# Shaping a nanobody against a DUF3168 protein

An arginine projects from a strand of the target, a DUF3168 domain-containing protein from Hyphomicrobiales. It offers a binder a positive charge, a long side chain to lean against and backbone groups for hydrogen bonding.

Target sequence: MADPAIISGNQAADVSSSSPTSRLVAGVVAVLEAEMTREFYVGPMPDKPADFDLGEREGAVLVHYRSGKGMGVDADADQQRELTIDVHLRLRGLAGRFGVAVQLDAVMGSLLGRQIQGSTRFRYGGDQFVQERDGIWDHVVTFTTTQPAVARRHPDWRPY

Starting nanobody: QVQLQESGGGLVQAGGSLRLSCAASGGNFEYQDIAWFRQAPGKAREFAAGIKWFDDSTDYEDSVKGRFTISRDNAKNTMYLQMNSLKPEDTAVYYCAASPLWNTGDIRKPKDFDYWGKGTQVTVSS

A model of the two together, with the target as the first chain:
Amino acid sequence: MADPAIISGNQAADVSSSSPTSRLVAGVVAVLEAEMTREFYVGPMPDKPADFDLGEREGAVLVHYRSGKGMGVDADADQQRELTIDVHLRLRGLAGRFGVAVQLDAVMGSLLGRQIQGSTRFRYGGDQFVQERDGIWDHVVTFTTTQPAVARRHPDWRPY
Amino acid sequence: QVQLQESGGGLVQAGGSLRLSCAASGGNFEYQDIAWFRQAPGKAREFAAGIKWFDDSTDYEDSVKGRFTISRDNAKNTMYLQMNSLKPEDTAVYYCAASPLWNTGDIRKPKDFDYWGKGTQVTVSS
């Protein structure tokens, strides 16, 4: 149904340039989209993940910004924050070129050690099988990275 | 099949503490909404505390906020409820609950949870 001329210039890359977190997620999606074959859907995790349907794709790679936490506060209100990014693999099988092992290695090769949108290098946080249901296998690979959390100016702000 | 088993209930004096545990066989608490509900004699089952899997946020019923702490150990597929400064009004059967995998809904509502434990009694004497 989507006509390219109707949606041109305003597609998945249309994220707020002022949102560091949104740019990070979009950057991770872009890296993974370049790595995965066209048989795979690649995108951000939808807000109702239980309703996501593979359709005719062999699998999906869904990027989920899960959480962030502070790593310290100094007198200048400068802070690093650690971000947890889950990469969900929704796949039709365990074996073969579209299977879990191959896709896990592809995700690892694309993200481990990479800097995206001003982050530190992505670090491996673990991976796990989550479920199999009706021939669909869910596996999650977790990465961590850091970004600066820079205070904006406001009436009470003090540099010291 | 997801099965939930509570433990850690018992009798405690007012002002005391208890830690409840809920172990799951099956499921995956890291990707499910999880919560503790409680039911006092003659009353409806009410929300006490919960964790949303999607953003790891926690929520607490007003009367327990600051006294109860919910937590999760993903490696053990277990959640906990640390209950401090217990009051006689906290006396209830405590139930752990988990949503279906990937579900995002209202963790305060029992209807959004498919899996329930059998409950553990907490009795707070004055």
């Amino acid at each position: 149904m989507a006509d390219p001329a109707i949606i041109s210039g305003n597609q998945a890359a249309d994220v707020s340039s002022s949102s560091p977190t949104s740019r990070l997620v979009a950057g991770v999606v872009a890296v993974l989209e370049a790595e995965m074959t066209r048989e795979f859907y690649v995108g951000p995790m939808p807000d109702k993940p239980a309703d996501f349907d593979l359709g005719e794709r062999e699998g999906a790679v869904l990027v989920h910004y899960r959480s962030g936490k502070g790593m310290g506060v100094d007198a200048d209100a400068d802070q690093q924050r650690e971000l947890t990014i889950d990469v969900h693999l929704r796949l039709r099988g365990l074996a073969g070129r579209f299977g879990v092992a191959v896709q896990l290695d592809a995700v690892m090769g694309s993200l481990l050690g990479r800097q995206i949108q001003g982050s530190t290098r992505f670090r491996y946080g673990g991976d796990q099988f989550v479920q199999e249901r009706d021939g669909i296998w869910d596996h999650v690979v977790t990465f961590t990275t850091t970004q600066p959390a820079v205070a904006r100016r406001h009436p009470d702000w003090r540099p010291y | 099949q997801v099965q939930l088993q509570e433990s850690g209930g018992g009798l405690v004096q007012a002002g005391g503490s208890l830690r409840l545990s809920c172990a799951a066989s099956g499921g995956n608490f890291e990707y499910q909404d999880i919560a503790w509900f409680r039911q006092a004699p003659g009353k409806a089952r009410e929300f006490a505390a919960g964790i949303k899997w999607f953003d790891d946020s926690t929520d607490y019923e007003d009367s327990v906020k600051g006294r109860f702490t919910i937590s999760r150990d993903n490696a053990k597929n277990t959640m906990y409820l640390q209950m401090n400064s217990l009051k006689p009004e906290d006396t209830a059967v405590y139930y752990c609950a988990a949503s279906p995998l990937w579900n995002t809904g209202d963790i305060r509502k029992p209807k959004d949870f498919d899996y329930w434990g059998k409950g553990t009694q907490v009795t707070v004497s004055s």

Numbering runs sequentially along each chain, without an antibody scheme. The arginine is target Arg66, which initially forms salt bridges with binder Glu30 in CDR1 and Asp56 in CDR2. Binder Tyr31 rests on target His88, Val130 and Val140, while binder Trp53 and Phe54 cover target Pro49 and His64. From CDR3, Trp102 reaches between target Pro49 and Asp138.

All structures here are computer models, and all binding effects are predicted from them rather than measured. Each variant is built from and compared with the reference, the best design so far. Substitutions are always in the binder.

## 1. Positions 30, 54 and 102

With arginine in place of Glu30, methionine in place of Phe54 and phenylalanine in place of Trp102, the variant outperforms the start in silico. Arg30 pairs with target Asp86, though it sits near the like charge of Arg66. Met54 keeps the backbone hydrogen bond to target His64, and Phe102 retains much of the tryptophan's packing without its hydrogen bond to target Asp138. Credit cannot be divided, and all three substitutions enter the reference.

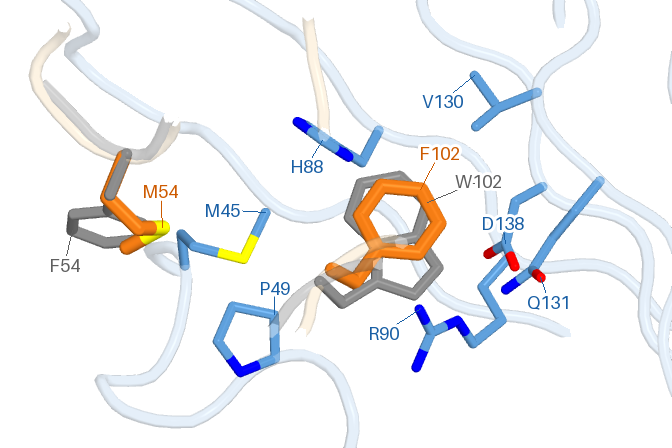
Phenylalanine in place of Trp102 and methionine in place of Phe54 near target Pro49 and His88, with old side chains gray, new ones orange and target residues blue. In every panel, a dashed line is a polar contact in that particular model; only those that persist from model to model count as bonds in the text.

## 2. Positions 30 and 56

Serine in place of Arg30 and asparagine in place of Asp56 are strongly disfavored by the calculation. The salt bridges to target Asp86 and Arg66 disappear, and a new hydrogen bond from binder Tyr31 to target Asp86 apparently cannot compensate.

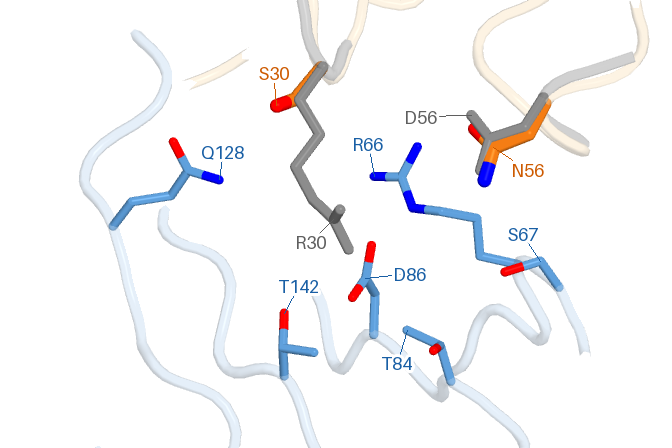
Serine in place of Arg30 and asparagine in place of Asp56, beside target Arg66 and Asp86.

## 3. Positions 30 and 32

Glutamate in place of Arg30, with methionine in place of Gln32, is predicted to bind better. Glu30 turns repulsion from target Arg66 into a salt bridge, while Met32 only grazes the surface. The pose shifts: binder Asn28 gains a backbone hydrogen bond with target Val130, although binder Asp56 loses its salt bridge. Either the charge match or the new seating could contribute. This becomes the reference.

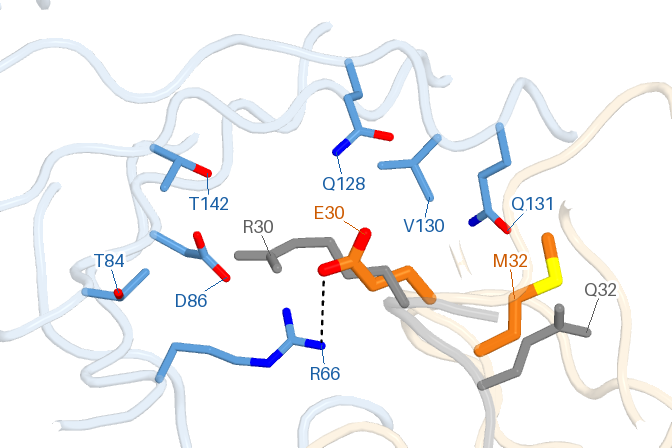
Glutamate in place of Arg30 and methionine in place of Gln32, with target Arg66, Asp86 and Val130.

## 4. Positions 27 and 101

A variant with lysine in place of Gly27 and valine in place of Leu101 underperforms in silico. Leucine lies against target Val130, Gln131 and Asp138, with a backbone hydrogen bond to Gln131, whereas valine meets target Pro49 instead. That loss may outweigh Lys27's new backbone bond to target Gln128.

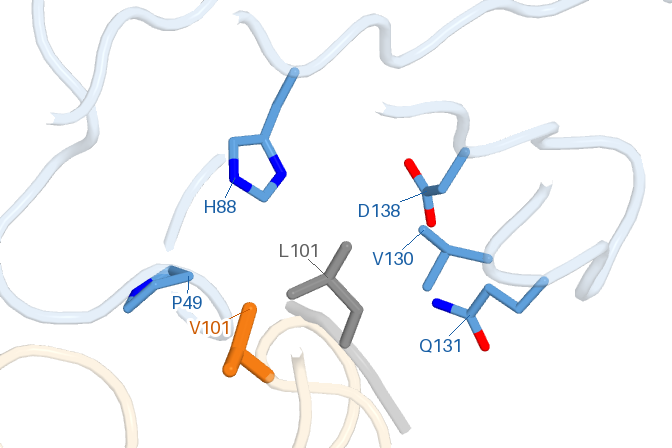
Valine in place of Leu101, among target Pro49, Val130 and Gln131.

## 5. Positions 31 and 54

The calculation heavily disfavors threonine in place of Tyr31 with asparagine in place of Met54. No reliable binding arrangement emerges. These small polar side chains probably cover less of target Val130 and Val140 on one side and Met45 and Pro49 on the other.

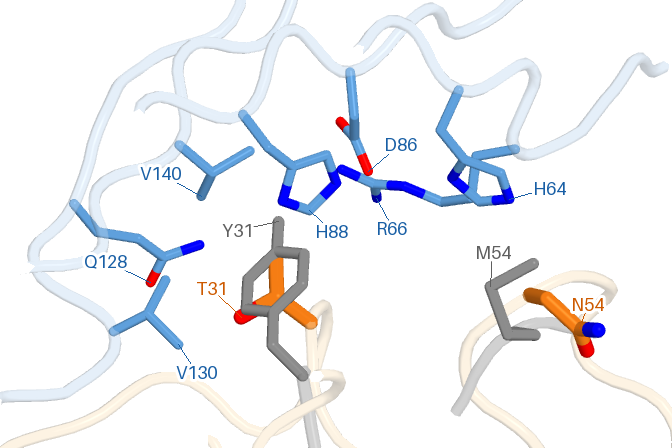
Threonine in place of Tyr31 and asparagine in place of Met54, with target His64, His88 and Val130.

## 6. Positions 100 and 102

Alanine in place of Pro100 and aspartate in place of Phe102 give worse predicted binding. Ala100 still touches target Arg133, and Asp102 gains salt bridges to target Arg90 and Arg133. However, the ring's contacts with target Met45, Pro49, Phe52 and Leu62 vanish, suggesting that nonpolar burial is worth more here than charge pairing.

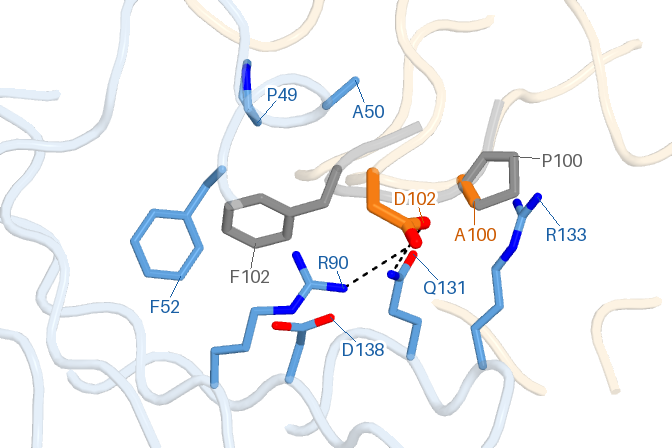
Aspartate in place of Phe102 and alanine in place of Pro100, near target Phe52, Arg90 and Arg133.

## 7. Positions 30 and 115

With valine in place of Glu30 and aspartate in place of Tyr115, the design is predicted to bind far worse. Val30 loses both the salt bridge and the backbone hydrogen bond to target Arg66. Asp115 pairs with target Arg133, but this seems a poor exchange.

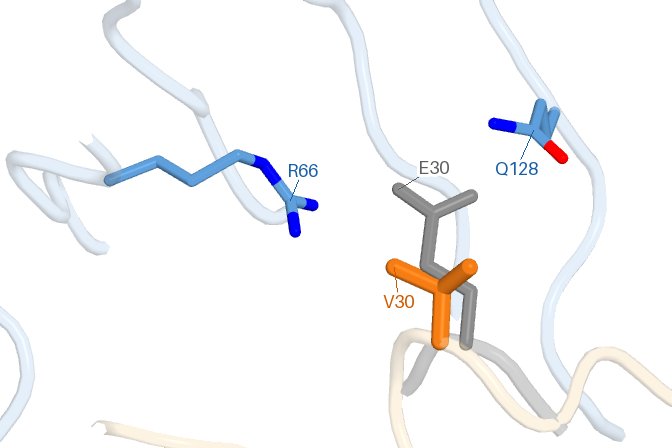
Valine in place of Glu30, beside target Arg66 and Gln128.

## 8. Positions 30, 53 and 102

Leucine in place of Glu30, phenylalanine in place of Trp53 and glutamate in place of Phe102 underperform severely in silico. The model cannot place this binder with confidence. Plausible costs include removing a charge partner of target Arg66 and bringing an acid to a largely nonpolar patch.

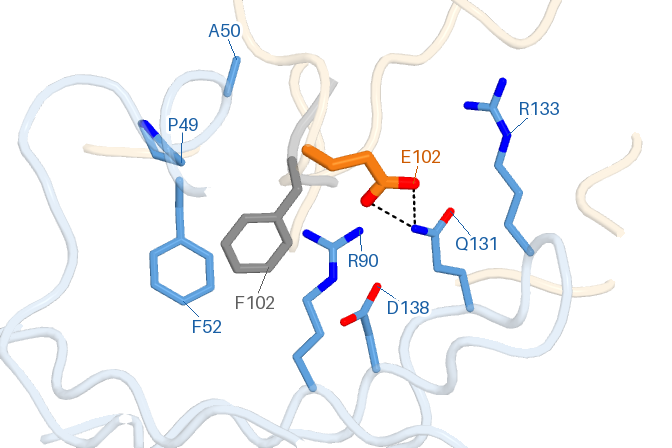
Glutamate in place of Phe102, with target Pro49, Phe52 and Arg90.

## 9. Positions 31, 101 and 102

Arginine in place of Tyr31, with prolines in place of Leu101 and Phe102, is strongly disfavored by the calculation. The pose is too uncertain to assign contacts. Losing aromatic surface and constraining the CDR3 backbone are both possible causes.

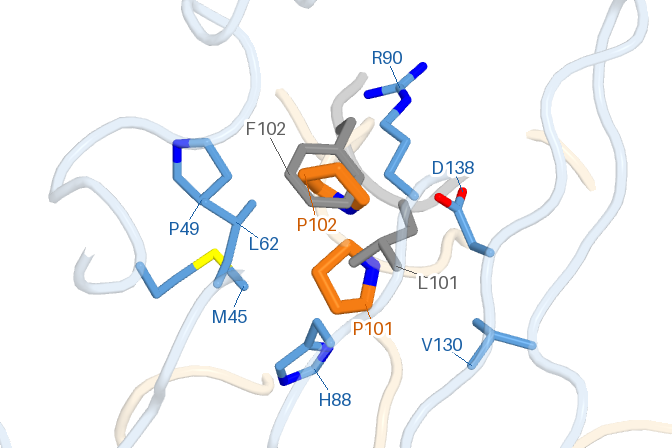
Prolines in place of Leu101 and Phe102, with target Met45, Leu62 and His88.

## 10. Positions 30, 53 and 101

Predicted binding worsens with arginine in place of Glu30, tyrosine in place of Trp53 and alanine in place of Leu101. Tyr53 hydrogen-bonds to target His64, Asp86 and His88. Yet Arg30, while pairing with target Asp86, again brings like charge to Arg66, and Ala101 leaves target Gln131 for Pro49. The added polar bonds apparently do not cover these costs.

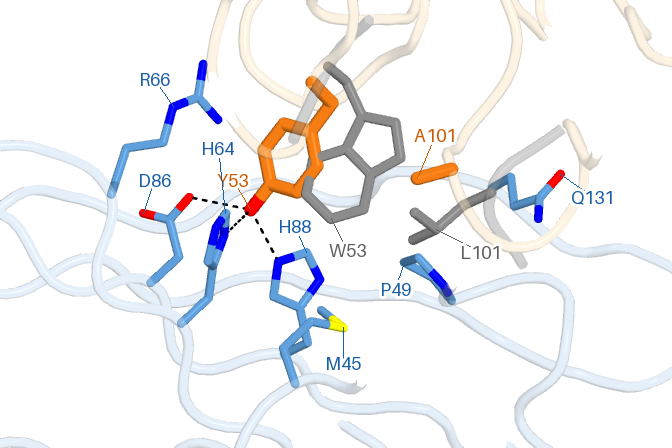
Tyrosine in place of Trp53 and alanine in place of Leu101, near target His64, Asp86 and Gln131.

## 11. Positions 26 and 31

Arginine in place of Gly26 and alanine in place of Tyr31 underperform in silico. In a shifted pose, Arg26 bonds backbone to backbone with target Glu132, but Ala31 reaches only target Val130, leaving His88 and Val140. Binder Glu30 also loses its salt bridge, so the tyrosine ring may help seat the loop.

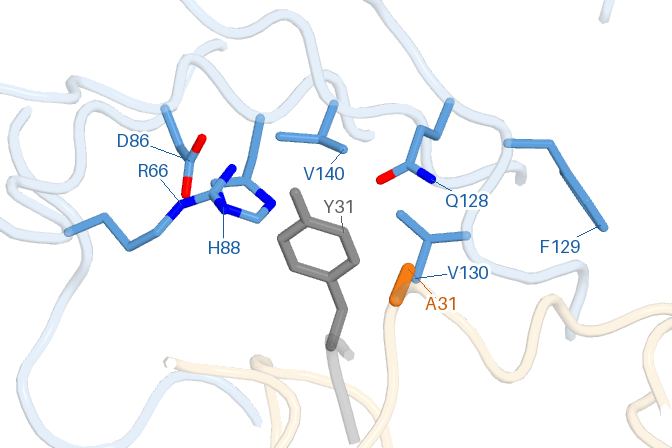
Alanine in place of Tyr31, with target His88, Val130 and Val140.

## 12. Positions 31 and 104

A design with arginine in place of Tyr31 and tryptophan in place of Thr104 is predicted to bind much worse. It finds no dependable pose. Arginine probably suits the target valines poorly, and the bulky tryptophan may not fit where threonine just brushes target Ala50.

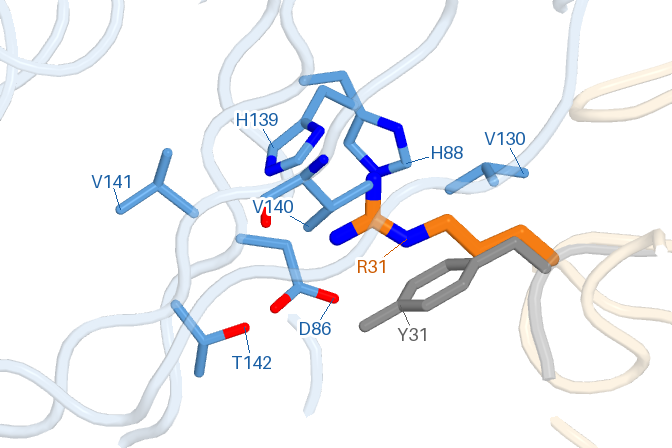
Arginine in place of Tyr31, laid onto the reference pose near target His88, Val130 and Val140.

## 13. Positions 100 and 101

Aspartate in place of Pro100 and proline in place of Leu101 are favored by the calculation. Where Pro100 simply rests on target Arg133, Asp100 forms salt bridges with target Arg90 and Arg133 and a hydrogen bond to Gln131, despite the nearby acid Asp138. Pro101 lies against target His88 and Gln131. Unlike variant 6, this one engages the arginines while keeping binder Phe102, which may explain the difference. It becomes the reference.

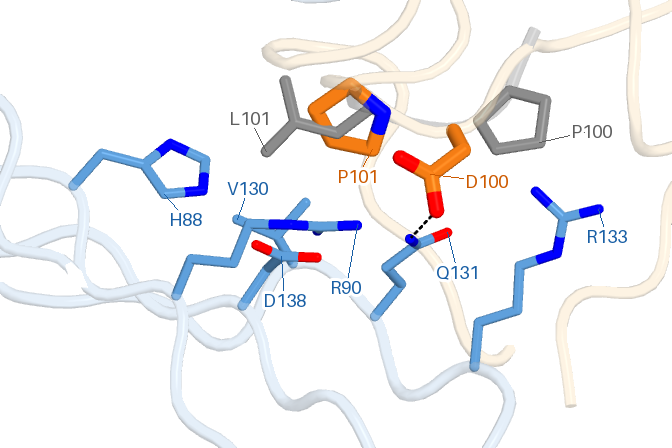
Aspartate in place of Pro100 and proline in place of Leu101, with target Arg90, Gln131 and Arg133.

## 14. Positions 31 and 101

Phenylalanine in place of Tyr31 and glycine in place of Pro101 underperform by a wide margin in silico. Phe31 still covers the target valines but trades target Arg66 for Gln128. Gly101 gives up target His88 and Gln131 and probably loosens the loop. The missing tyrosine hydroxyl may also matter.

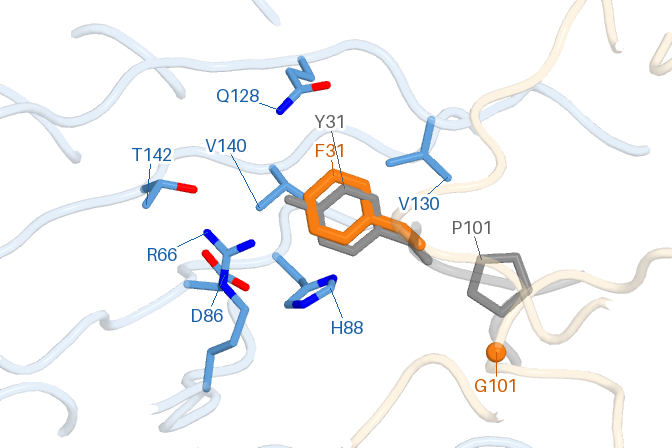
Phenylalanine in place of Tyr31 and glycine in place of Pro101, near target His88, Val130 and Val140.

## 15. Positions 53 and 56

The calculation disfavors phenylalanine in place of Trp53 with asparagine in place of Asp56. Phe53 preserves the tryptophan's contacts, but Asn56 drops the salt bridge to target Arg66, which the reference has regained. Binder Asp100 also loses its bridge to target Arg133, so weaker charge pairing is a plausible cause.

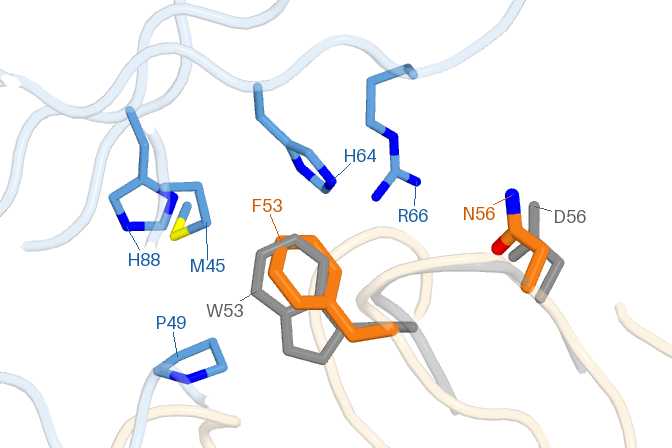
Phenylalanine in place of Trp53 and asparagine in place of Asp56, beside target Met45, His64 and Arg66.

## 16. Positions 26, 28 and 31

Methionine in place of Gly26, tryptophan in place of Asn28 and phenylalanine in place of Tyr31 give far worse predicted binding. No trustworthy pose is available to explain it. The added bulk may disturb CDR1 where Asn28 hydrogen-bonds to target Gln128 and Val130.

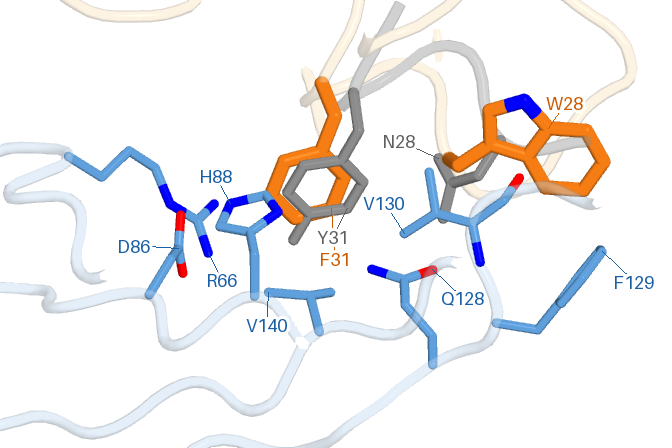
Phenylalanine in place of Tyr31 and tryptophan in place of Asn28, with target Gln128, Phe129 and Val130.

## 17. Positions 30 and 54

With aspartate in place of Glu30 and leucine in place of Met54, predicted binding is essentially unchanged. Asp30 keeps the backbone bond to target Arg66 and adds a salt bridge that Glu30 lacks in this reference. Leu54 still meets target Pro49 and His64. Both preserve side-chain character, which probably explains the tie, and the reference stands.

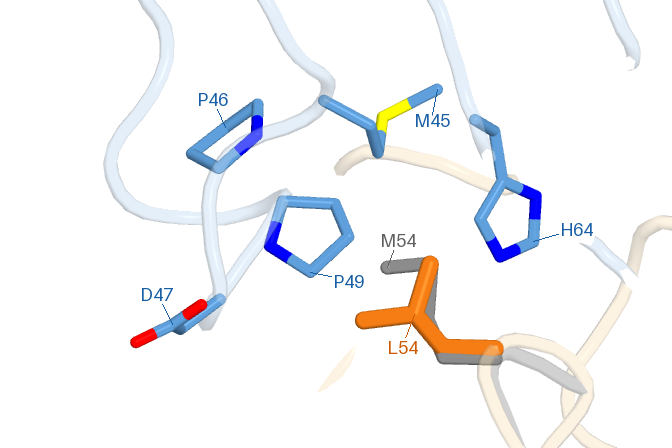
Leucine in place of Met54, near target Asp47, Pro49 and His64.

## The resulting design

The best design is variant 13, which builds on variants 1 and 3.

Final sequence: QVQLQESGGGLVQAGGSLRLSCAASGGNFEYMDIAWFRQAPGKAREFAAGIKWMDDSTDYEDSVKGRFTISRDNAKNTMYLQMNSLKPEDTAVYYCAASDPFNTGDIRKPKDFDYWGKGTQVTVSS

It differs from the start by Met32, Met54, Asp100, Pro101 and Phe102. It is predicted to bind far better, and its interface is modelled with confidence.

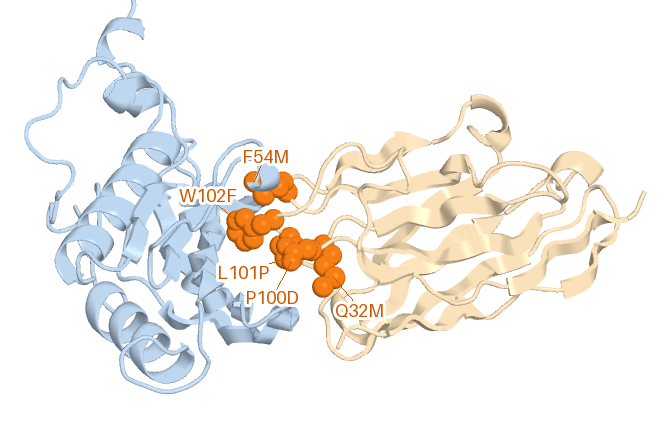
The final complex, with the target pale blue, the binder pale orange and side chains that differ from the start as orange spheres.

## What this target wants from a binder

Every variant combines substitutions, so preferences at single positions are inferences. In CDR3, the predictions favor an acid at 100 facing target Arg90 and Arg133, a proline or leucine at 101 that stays against target Gln131, and phenylalanine at 102 on target Met45, Pro49, Phe52 and Leu62.

In CDR1, they favor Asn28 bonded along the target strand and Tyr31 over target Val130 and Val140. Every variant replacing that tyrosine fares worse. Around target Arg66, they favor acids at binder positions 30 and 56, with Trp53 and a nonpolar methionine or leucine at 54 against target His64.

The changes to avoid are shrinking or charging binder positions 31 and 102, trimming 101 to valine, alanine or glycine, and putting neutral residues at 30 or 56. In these predictions, a new salt bridge or hydrogen bond seldom makes up for lost packing.